# Editing an antibody Fv against a bacterial DUF1801 domain-containing protein

Target, a bacterial DUF1801 domain-containing protein: MQTNPKVDEFMDELEHPLKEELQVVRRIILEANPKMTEDIKWGGPTFSYGKNMATLTVRTKKFVHLFFQEGASIKDNSGLLDGDAEHVRVARFHSMEEVEEKKDDLVAVVEEFVRMQEAE

Starting Fv, numbered sequentially along each chain: VH: EVQLVESGGGLVQPGGSLRLSCAASGFTFSYYVMHWVRQAPGKGLEWVAGIETDDDNTYYADSVKGRFTISADTSKNTAYLQMNSLRAEDTAVYYCARLGSPRQNGEGYWGQGTLVTVSS VL: DIQMTQSPSSLSASVGDRVTITCRASQDIGDYLAWYQQKPGKAPKLLISWADNLESGVPSRFSGSGSGTDFTLTISSLQPEDFATYYCQQGLNYPLTFGQGTKVEIK

Backbone model:
């Protein structure tokens, strides 16, 4: 797995109480599918395959916040993707324990997103 | 520190054109969406336009679509608002801002504003 | 489009009073709500982001609450420097929208 130096530098400079959790979520996404890429957009790490899938919105300090602009379109049987908005969904992780608990669910969301992009 | 400095305001006749500039510093410009917000004398705040500075995706309020064009030059860390077919109701202070917006929440940085007066 | 409705449009209060301003979104915006303070002739200043996150350097007498559609800005003990107009702003969807503003006047 090869990381983007821009994202590495951004994370190195980041002050956040859940920085380790952010890095683990980042790793889970990138390892879930080797075709997944990352960049810095919208002021945070953003993950893509063909289209942008999700952004870590690092300004909230209460939890790890993963924002899916078109998350309503991603099939999710687990309830990881939360919200009632027409398009937007979010995933939240409050601790390392929660990251590990939800890891398989996050991997499933990433693989579904990739499958959707490949079907288009 | 984040700094945003607008320029280019002035007096213009109805139907005229004006170009506003927003010089940005203190952050990596290409990582963010930049916005213009206006405030008519004695009135509230109205969002006008936004641009993803790295890929030039643009967003406009209905009131300005077809007349205003937002752009960005990442080599100069500068956003622009080209205003054509100006009307009296476009009279306002125009602010450049980095706002809470999709994927880019948790912030609100503003320039000092530049006055545009459209008068016959 | 998401309409943001602020209440009241203006109020007068004394130094030391508790002031409450409300903002209602026409659709569920989660916690994608900011509060700004604007003094005459100045640009808006961010007070609260994420509905309840107090920004660095903002006095602790300011607080925000709510999620979904109903949001509140509270000033627990009004000070003379709090004379200003306050705006809420949703950041979930384009077009970005602001409440119409609440002017707070000191008696």

All structures and binding outcomes here are computed predictions, not laboratory measurements.

## Design 1: VL G30N

The first edit puts asparagine in place of VL G30, a CDR-L1 glycine with no steady target contact. There is reason to expect that G30N makes binding stronger than in the starting design.

N30 hydrogen-bonds to target R92 and to the backbone of target D82, so the gain probably comes from reaching polar partners that glycine cannot. Elsewhere, VH E107 gains a salt bridge to target R59, while VL D52 loses one to target K62. This design becomes the reference, the best so far and the base for further edits.

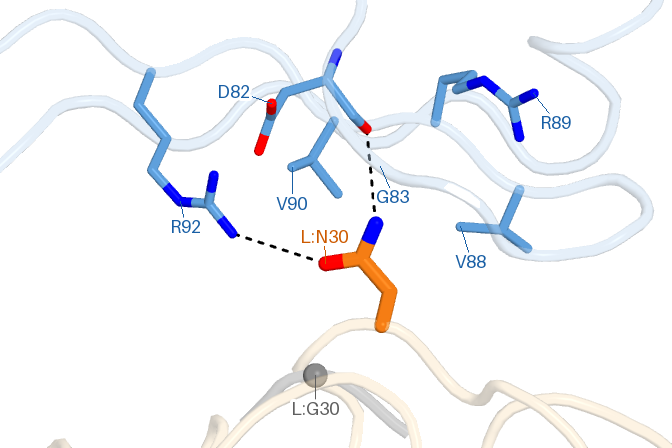
VL G30N, with the old residue in gray, the new side chain in orange and target residues, including D82, V90 and R92, in blue. Throughout, dashed lines are the polar contacts of just the one model drawn; the text counts only contacts that most of the models share.

## Design 2: VH G106S

Serine replaces VH G106 in CDR-H3, whose backbone hydrogen-bonds to target R59. Built from the reference, the G106S variant is predicted to bind neither more strongly nor more weakly.

S106 only grazes R59, which suggests that the backbone bond contributes little. The reference keeps its glycine.

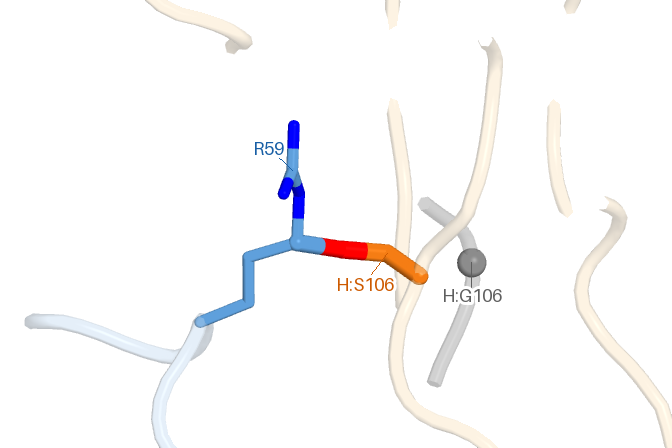
VH G106S beside target R59.

## Design 3: VL D31N

VL D31 in CDR-L1 hydrogen-bonds to target H65 and forms a salt bridge with target R92. Asparagine keeps its shape without its charge. D31N is a predicted loss for binding.

N31 makes neither interaction and merely brushes R92, and neighboring VL N30 loses its bond to target D82. The negative charge appears to anchor this loop, and D31 stays.

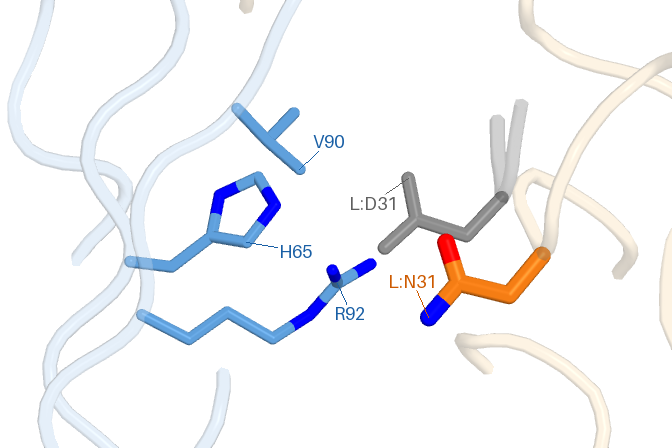
VL D31N with target H65, V90 and R92.

## Design 4: VH R103N

This edit shortens VH R103, a CDR-H3 arginine lying against target W42, F67 and Q69, to asparagine. There is reason to expect that R103N strengthens binding.

N103 still rests on W42 and Q69, and nearby VH N105 gains hydrogen bonds to the backbones of target W42 and V58. A smaller, neutral residue may let the loop settle against the target, so that the benefit comes through a neighbor. R103N joins VL G30N in the reference.

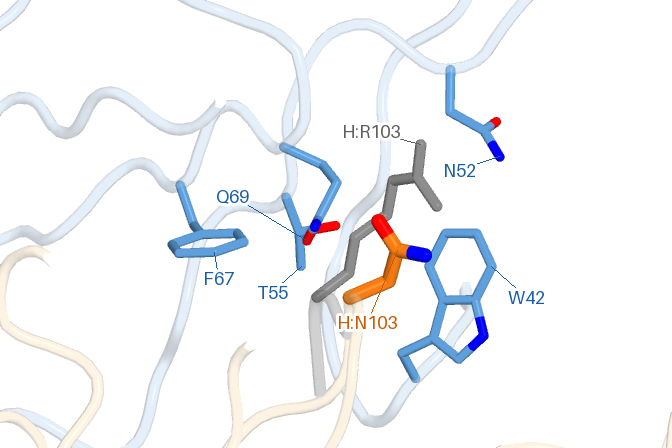
VH R103N among target residues including W42, F67 and Q69.

## Design 5: VH Y31E

Glutamate replaces VH Y31 in CDR-H1. The tyrosine nestles against target K6, F10 and I40, while its backbone hydrogen-bonds to those of target W42 and G43. Made from the reference, the Y31E variant is predicted to be much the weaker binder.

No reliable bound arrangement emerges, so new contacts cannot be read. A charged carboxylate is probably a poor substitute for a ring on this largely nonpolar patch. The edit is dropped.

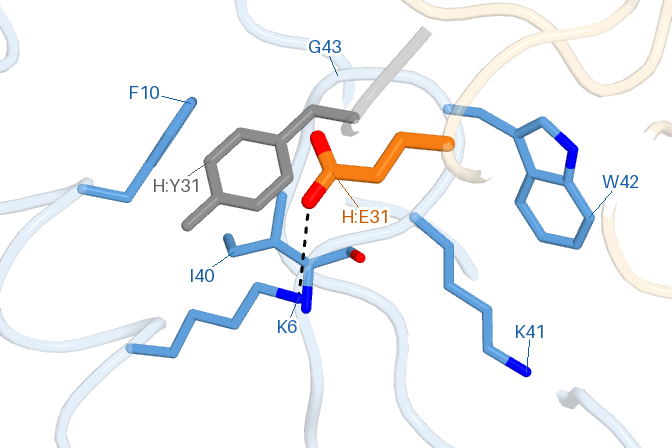
VH Y31E with target K6, F10 and I40 through G43.

## Design 6: VL L92F

VL L92 in CDR-L3 touches target V88, and here it becomes the larger phenylalanine. L92F is a large computed loss for binding.

F92 reaches target A85 as well as V88, but VL D28 loses A85, and VL N30 loses target D82 and V90. The ring may win its extra contact by crowding CDR-L1 out of place. Leucine is retained.

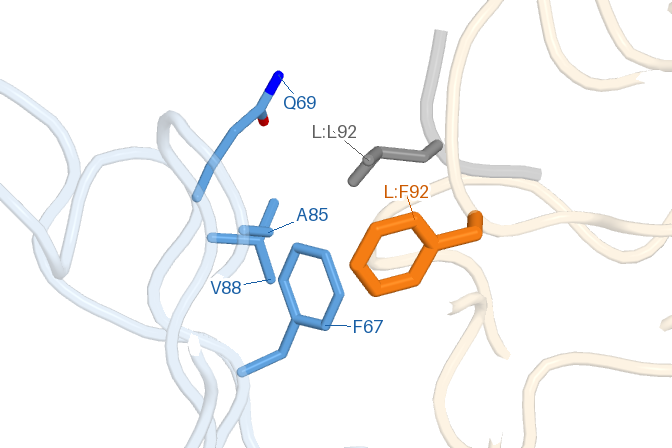
VL L92F near target F67, Q69, A85 and V88.

## Design 7: VL D28M

Methionine takes the place of VL D28, a CDR-L1 aspartate resting on target A85. There is reason to expect that D28M makes binding much weaker.

M28 lies against target D84 instead. Along the loop, VL N30 loses target D82 and V90, and VL D31 no longer presses against target H65. The cost seems to lie in disturbing these neighbors, and the reference is unchanged.

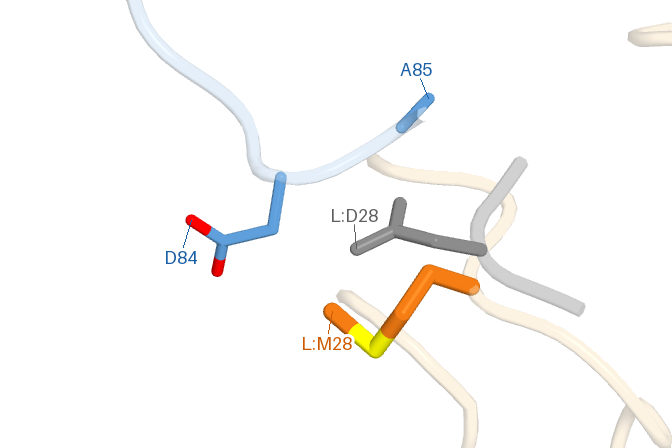
VL D28M beside target D84 and A85.

## Design 8: VH Y32R

VH Y32 in CDR-H1 sits against target G43 and is changed to arginine. Derived from the reference, the Y32R variant is modelled as a far weaker binder.

The Fv cannot be placed on the target with confidence. Plausibly, a flat ring suits the exposed backbone of a glycine better than a flexible, charged chain does. The tyrosine stays.

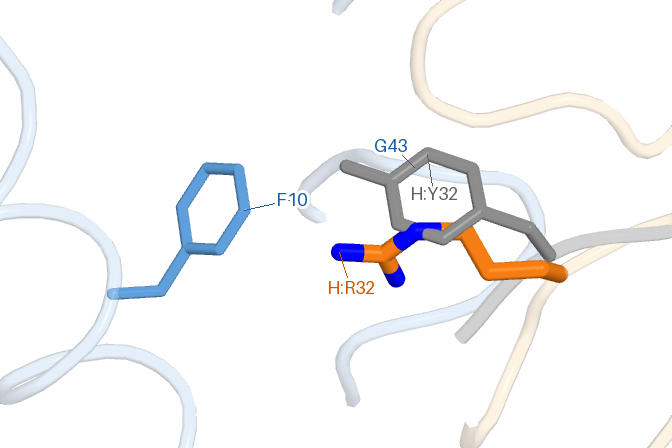
VH Y32R, laid onto the reference's pose, with target F10 and G43.

## Design 9: VH Y31L

Leucine now replaces VH Y31, the tyrosine covering target K6, F10 and I40. Y31L is a large predicted loss for binding.

As with glutamate, the modelled complex is too uncertain to interpret. Together, these edits suggest that nonpolar character alone is insufficient and that the patch favors tyrosine's broad ring. Y31 is kept.

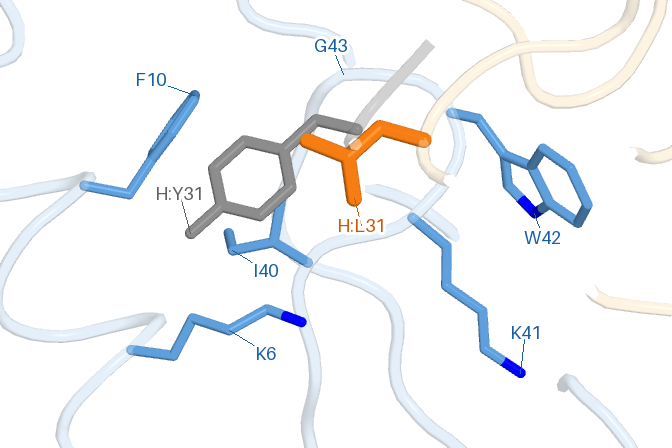
VH Y31L among target residues including K6, F10 and I40.

## Design 10: VL N30R

In the reference, VL N30 bonds to the backbone of target D82 and touches target V88 and V90. This edit makes it arginine. There is reason to expect that N30R weakens binding greatly.

R30 only skims target D82, G83, V90 and R92. The Fv shifts, and even VH N105 loses its bonds to target W42. Arginine is probably too long for the site, and its charge may be unwelcome near R92. The edit is discarded.

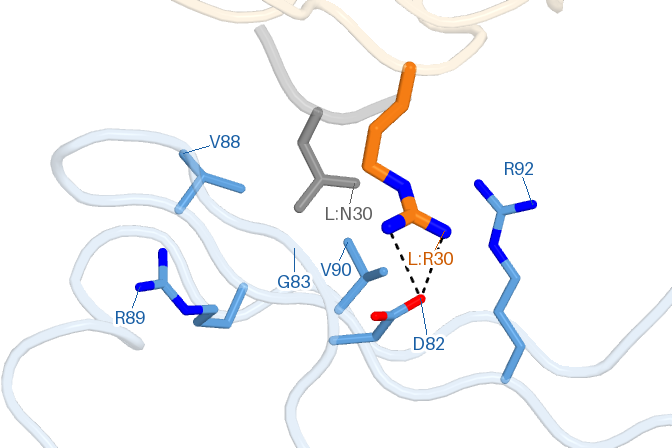
VL N30R with target residues including D82, G83, V90 and R92.

## Design 11: VH G106Y

VH G106, by now only in glancing contact with target R59, becomes tyrosine. Built from the reference, the G106Y variant is expected to bind far more weakly.

Y106 makes a backbone hydrogen bond to R59, yet VL W50 and D52 lose their bonds to target R92, and VL D31 no longer lies against target H65. Since serine is tolerated in an earlier reference, bulk is the likely problem, perhaps by unseating VL. Glycine remains.

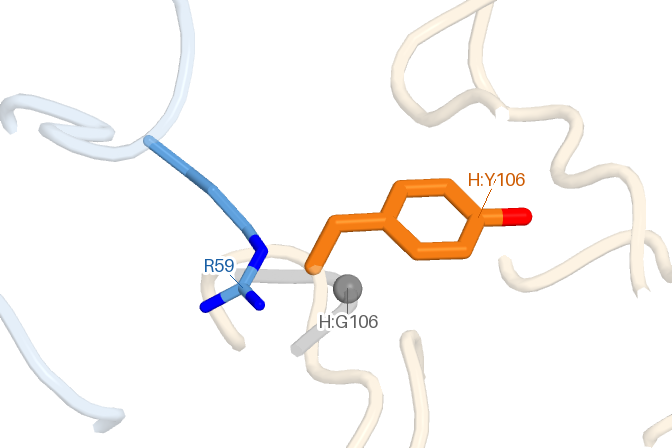
VH G106Y beside target R59.

## Design 12: VL Y32F

VL Y32 in CDR-L1 leans on target F67, and phenylalanine removes only its hydroxyl. Y32F is a predicted gain for binding.

F32 keeps F67 and adds target V88. Without a polar tip that needs water or a bonding partner, the ring probably fits this hydrophobic surface better. The edit enters the reference alongside VL G30N and VH R103N.

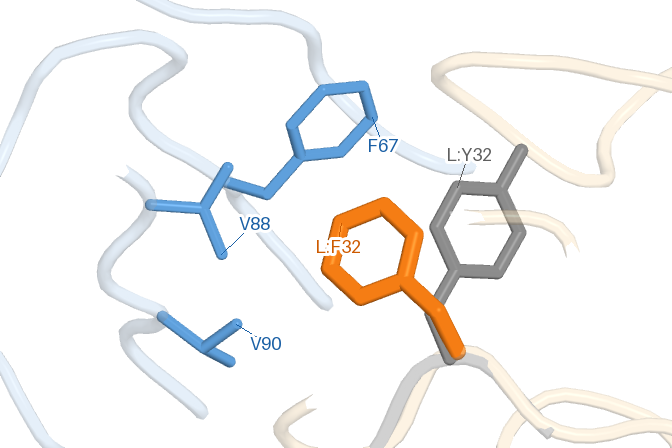
VL Y32F with target F67, V88 and V90.

## Design 13: VL N30D

Aspartate replaces VL N30, which bonds to the backbone of target D82 and touches target V90. There is reason to expect that N30D makes binding far weaker.

D30 forms a salt bridge with target R92 but gives up D82 and V90. Unlike asparagine, a carboxylate cannot donate a hydrogen bond to a backbone carbonyl. With the glycine and arginine results, this points to a need for a compact donor, and N30 stays.

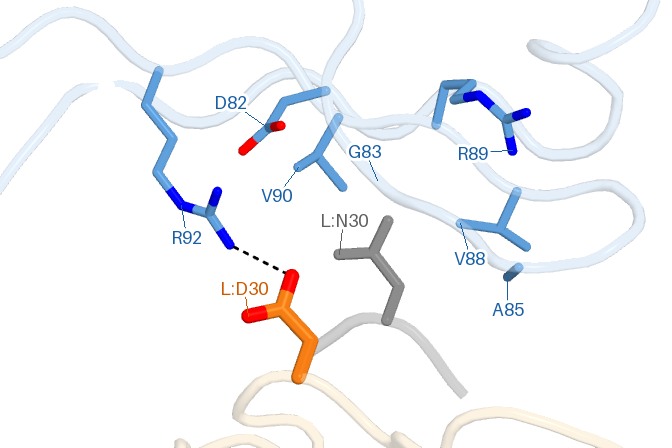
VL N30D among target residues including D82, V90 and R92.

## Design 14: VL N53K

VL N53 in CDR-L2 hydrogen-bonds to the backbones of target R59 and K61 and rests on target T60. Here it becomes lysine. Made from the reference, the N53K variant is computed to be the weaker binder by a wide margin.

No trustworthy pose is found. Lysine probably cannot reproduce the short amide's bonds, and it brings positive charge to an already basic loop. Asparagine is retained.

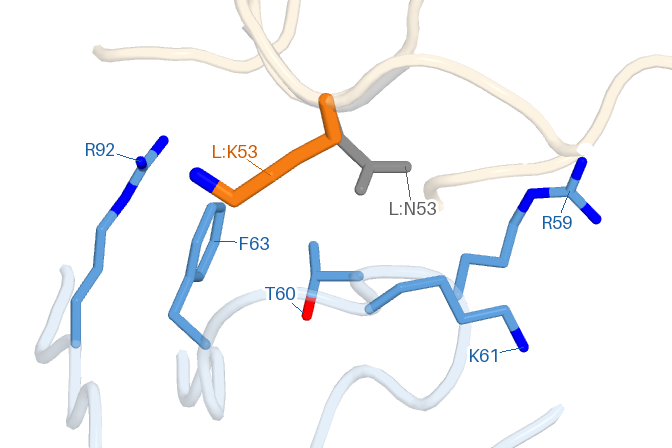
VL N53K, laid onto the reference's pose, with target residues including R59, T60 and K61.

## Design 15: VH D54H

Histidine replaces VH D54, a CDR-H2 aspartate that forms a salt bridge with target K41. D54H is a predicted loss for binding.

H54 lies against target K41 and W42, but the salt bridge disappears, as do those from VH E52 and D55 to the same lysine. The new packing apparently does not repay the disruption of this acidic cluster. The edit is not kept.

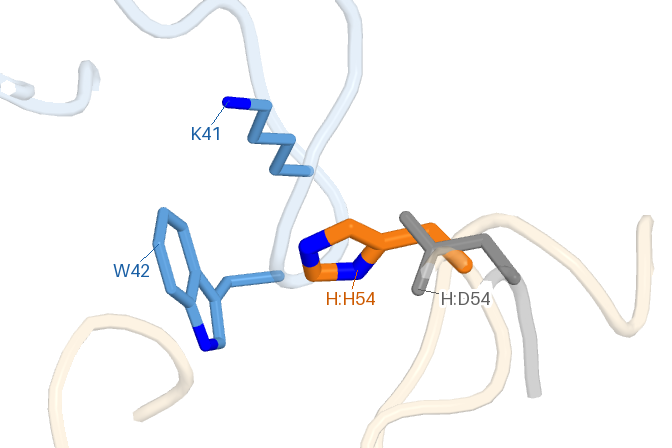
VH D54H beside target K41 and W42.

## The resulting Fv: VH R103N + VL G30N + VL Y32F

Design 12 is the best overall. Its interface is modelled with confidence, and it is predicted to bind far more strongly than the starting Fv.

Final sequence: VH: EVQLVESGGGLVQPGGSLRLSCAASGFTFSYYVMHWVRQAPGKGLEWVAGIETDDDNTYYADSVKGRFTISADTSKNTAYLQMNSLRAEDTAVYYCARLGSPNQNGEGYWGQGTLVTVSS VL: DIQMTQSPSSLSASVGDRVTITCRASQDINDFLAWYQQKPGKAPKLLISWADNLESGVPSRFSGSGSGTDFTLTISSLQPEDFATYYCQQGLNYPLTFGQGTKVEIK

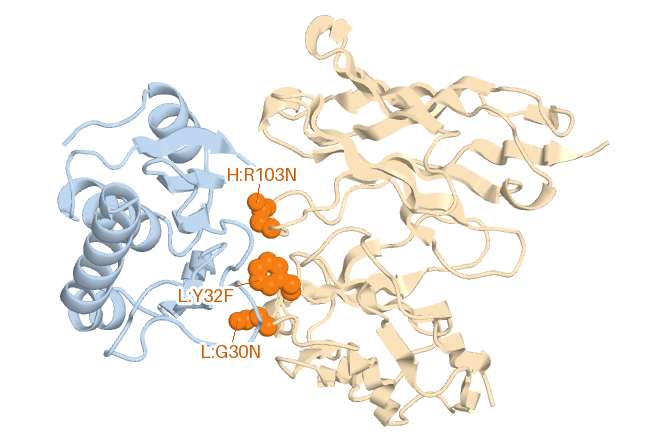
The whole final complex, with the target in pale blue, the Fv in pale orange and the side chains of VH N103, VL N30 and VL F32 as orange spheres.

## What this target wants from a binder

The predictions favor aromatic rings on the target's nonpolar patches: VH Y31 on target F10 and I40, VH Y32 over target G43, and VL F32 on target F67 and V88. They favor asparagine where target backbone is within reach, with VL N30 at target D82 and VL N53 at target R59 and K61. Asparagine is also preferred to arginine at VH 103, possibly because it lets VH N105 engage the target. Acidic residues are favored at VL 31, facing target R92, and at VH 54, facing target K41.

The predictions argue against bulky rings at VL 92 and VH 106, methionine at VL 28, either charge at VL 30, lysine at VL 53, and non-aromatic replacements for VH Y31 and Y32. They also discourage gaining a contact at the expense of the bond from VL N30 to the backbone of target D82, whose loss repeatedly accompanies weaker predicted binding.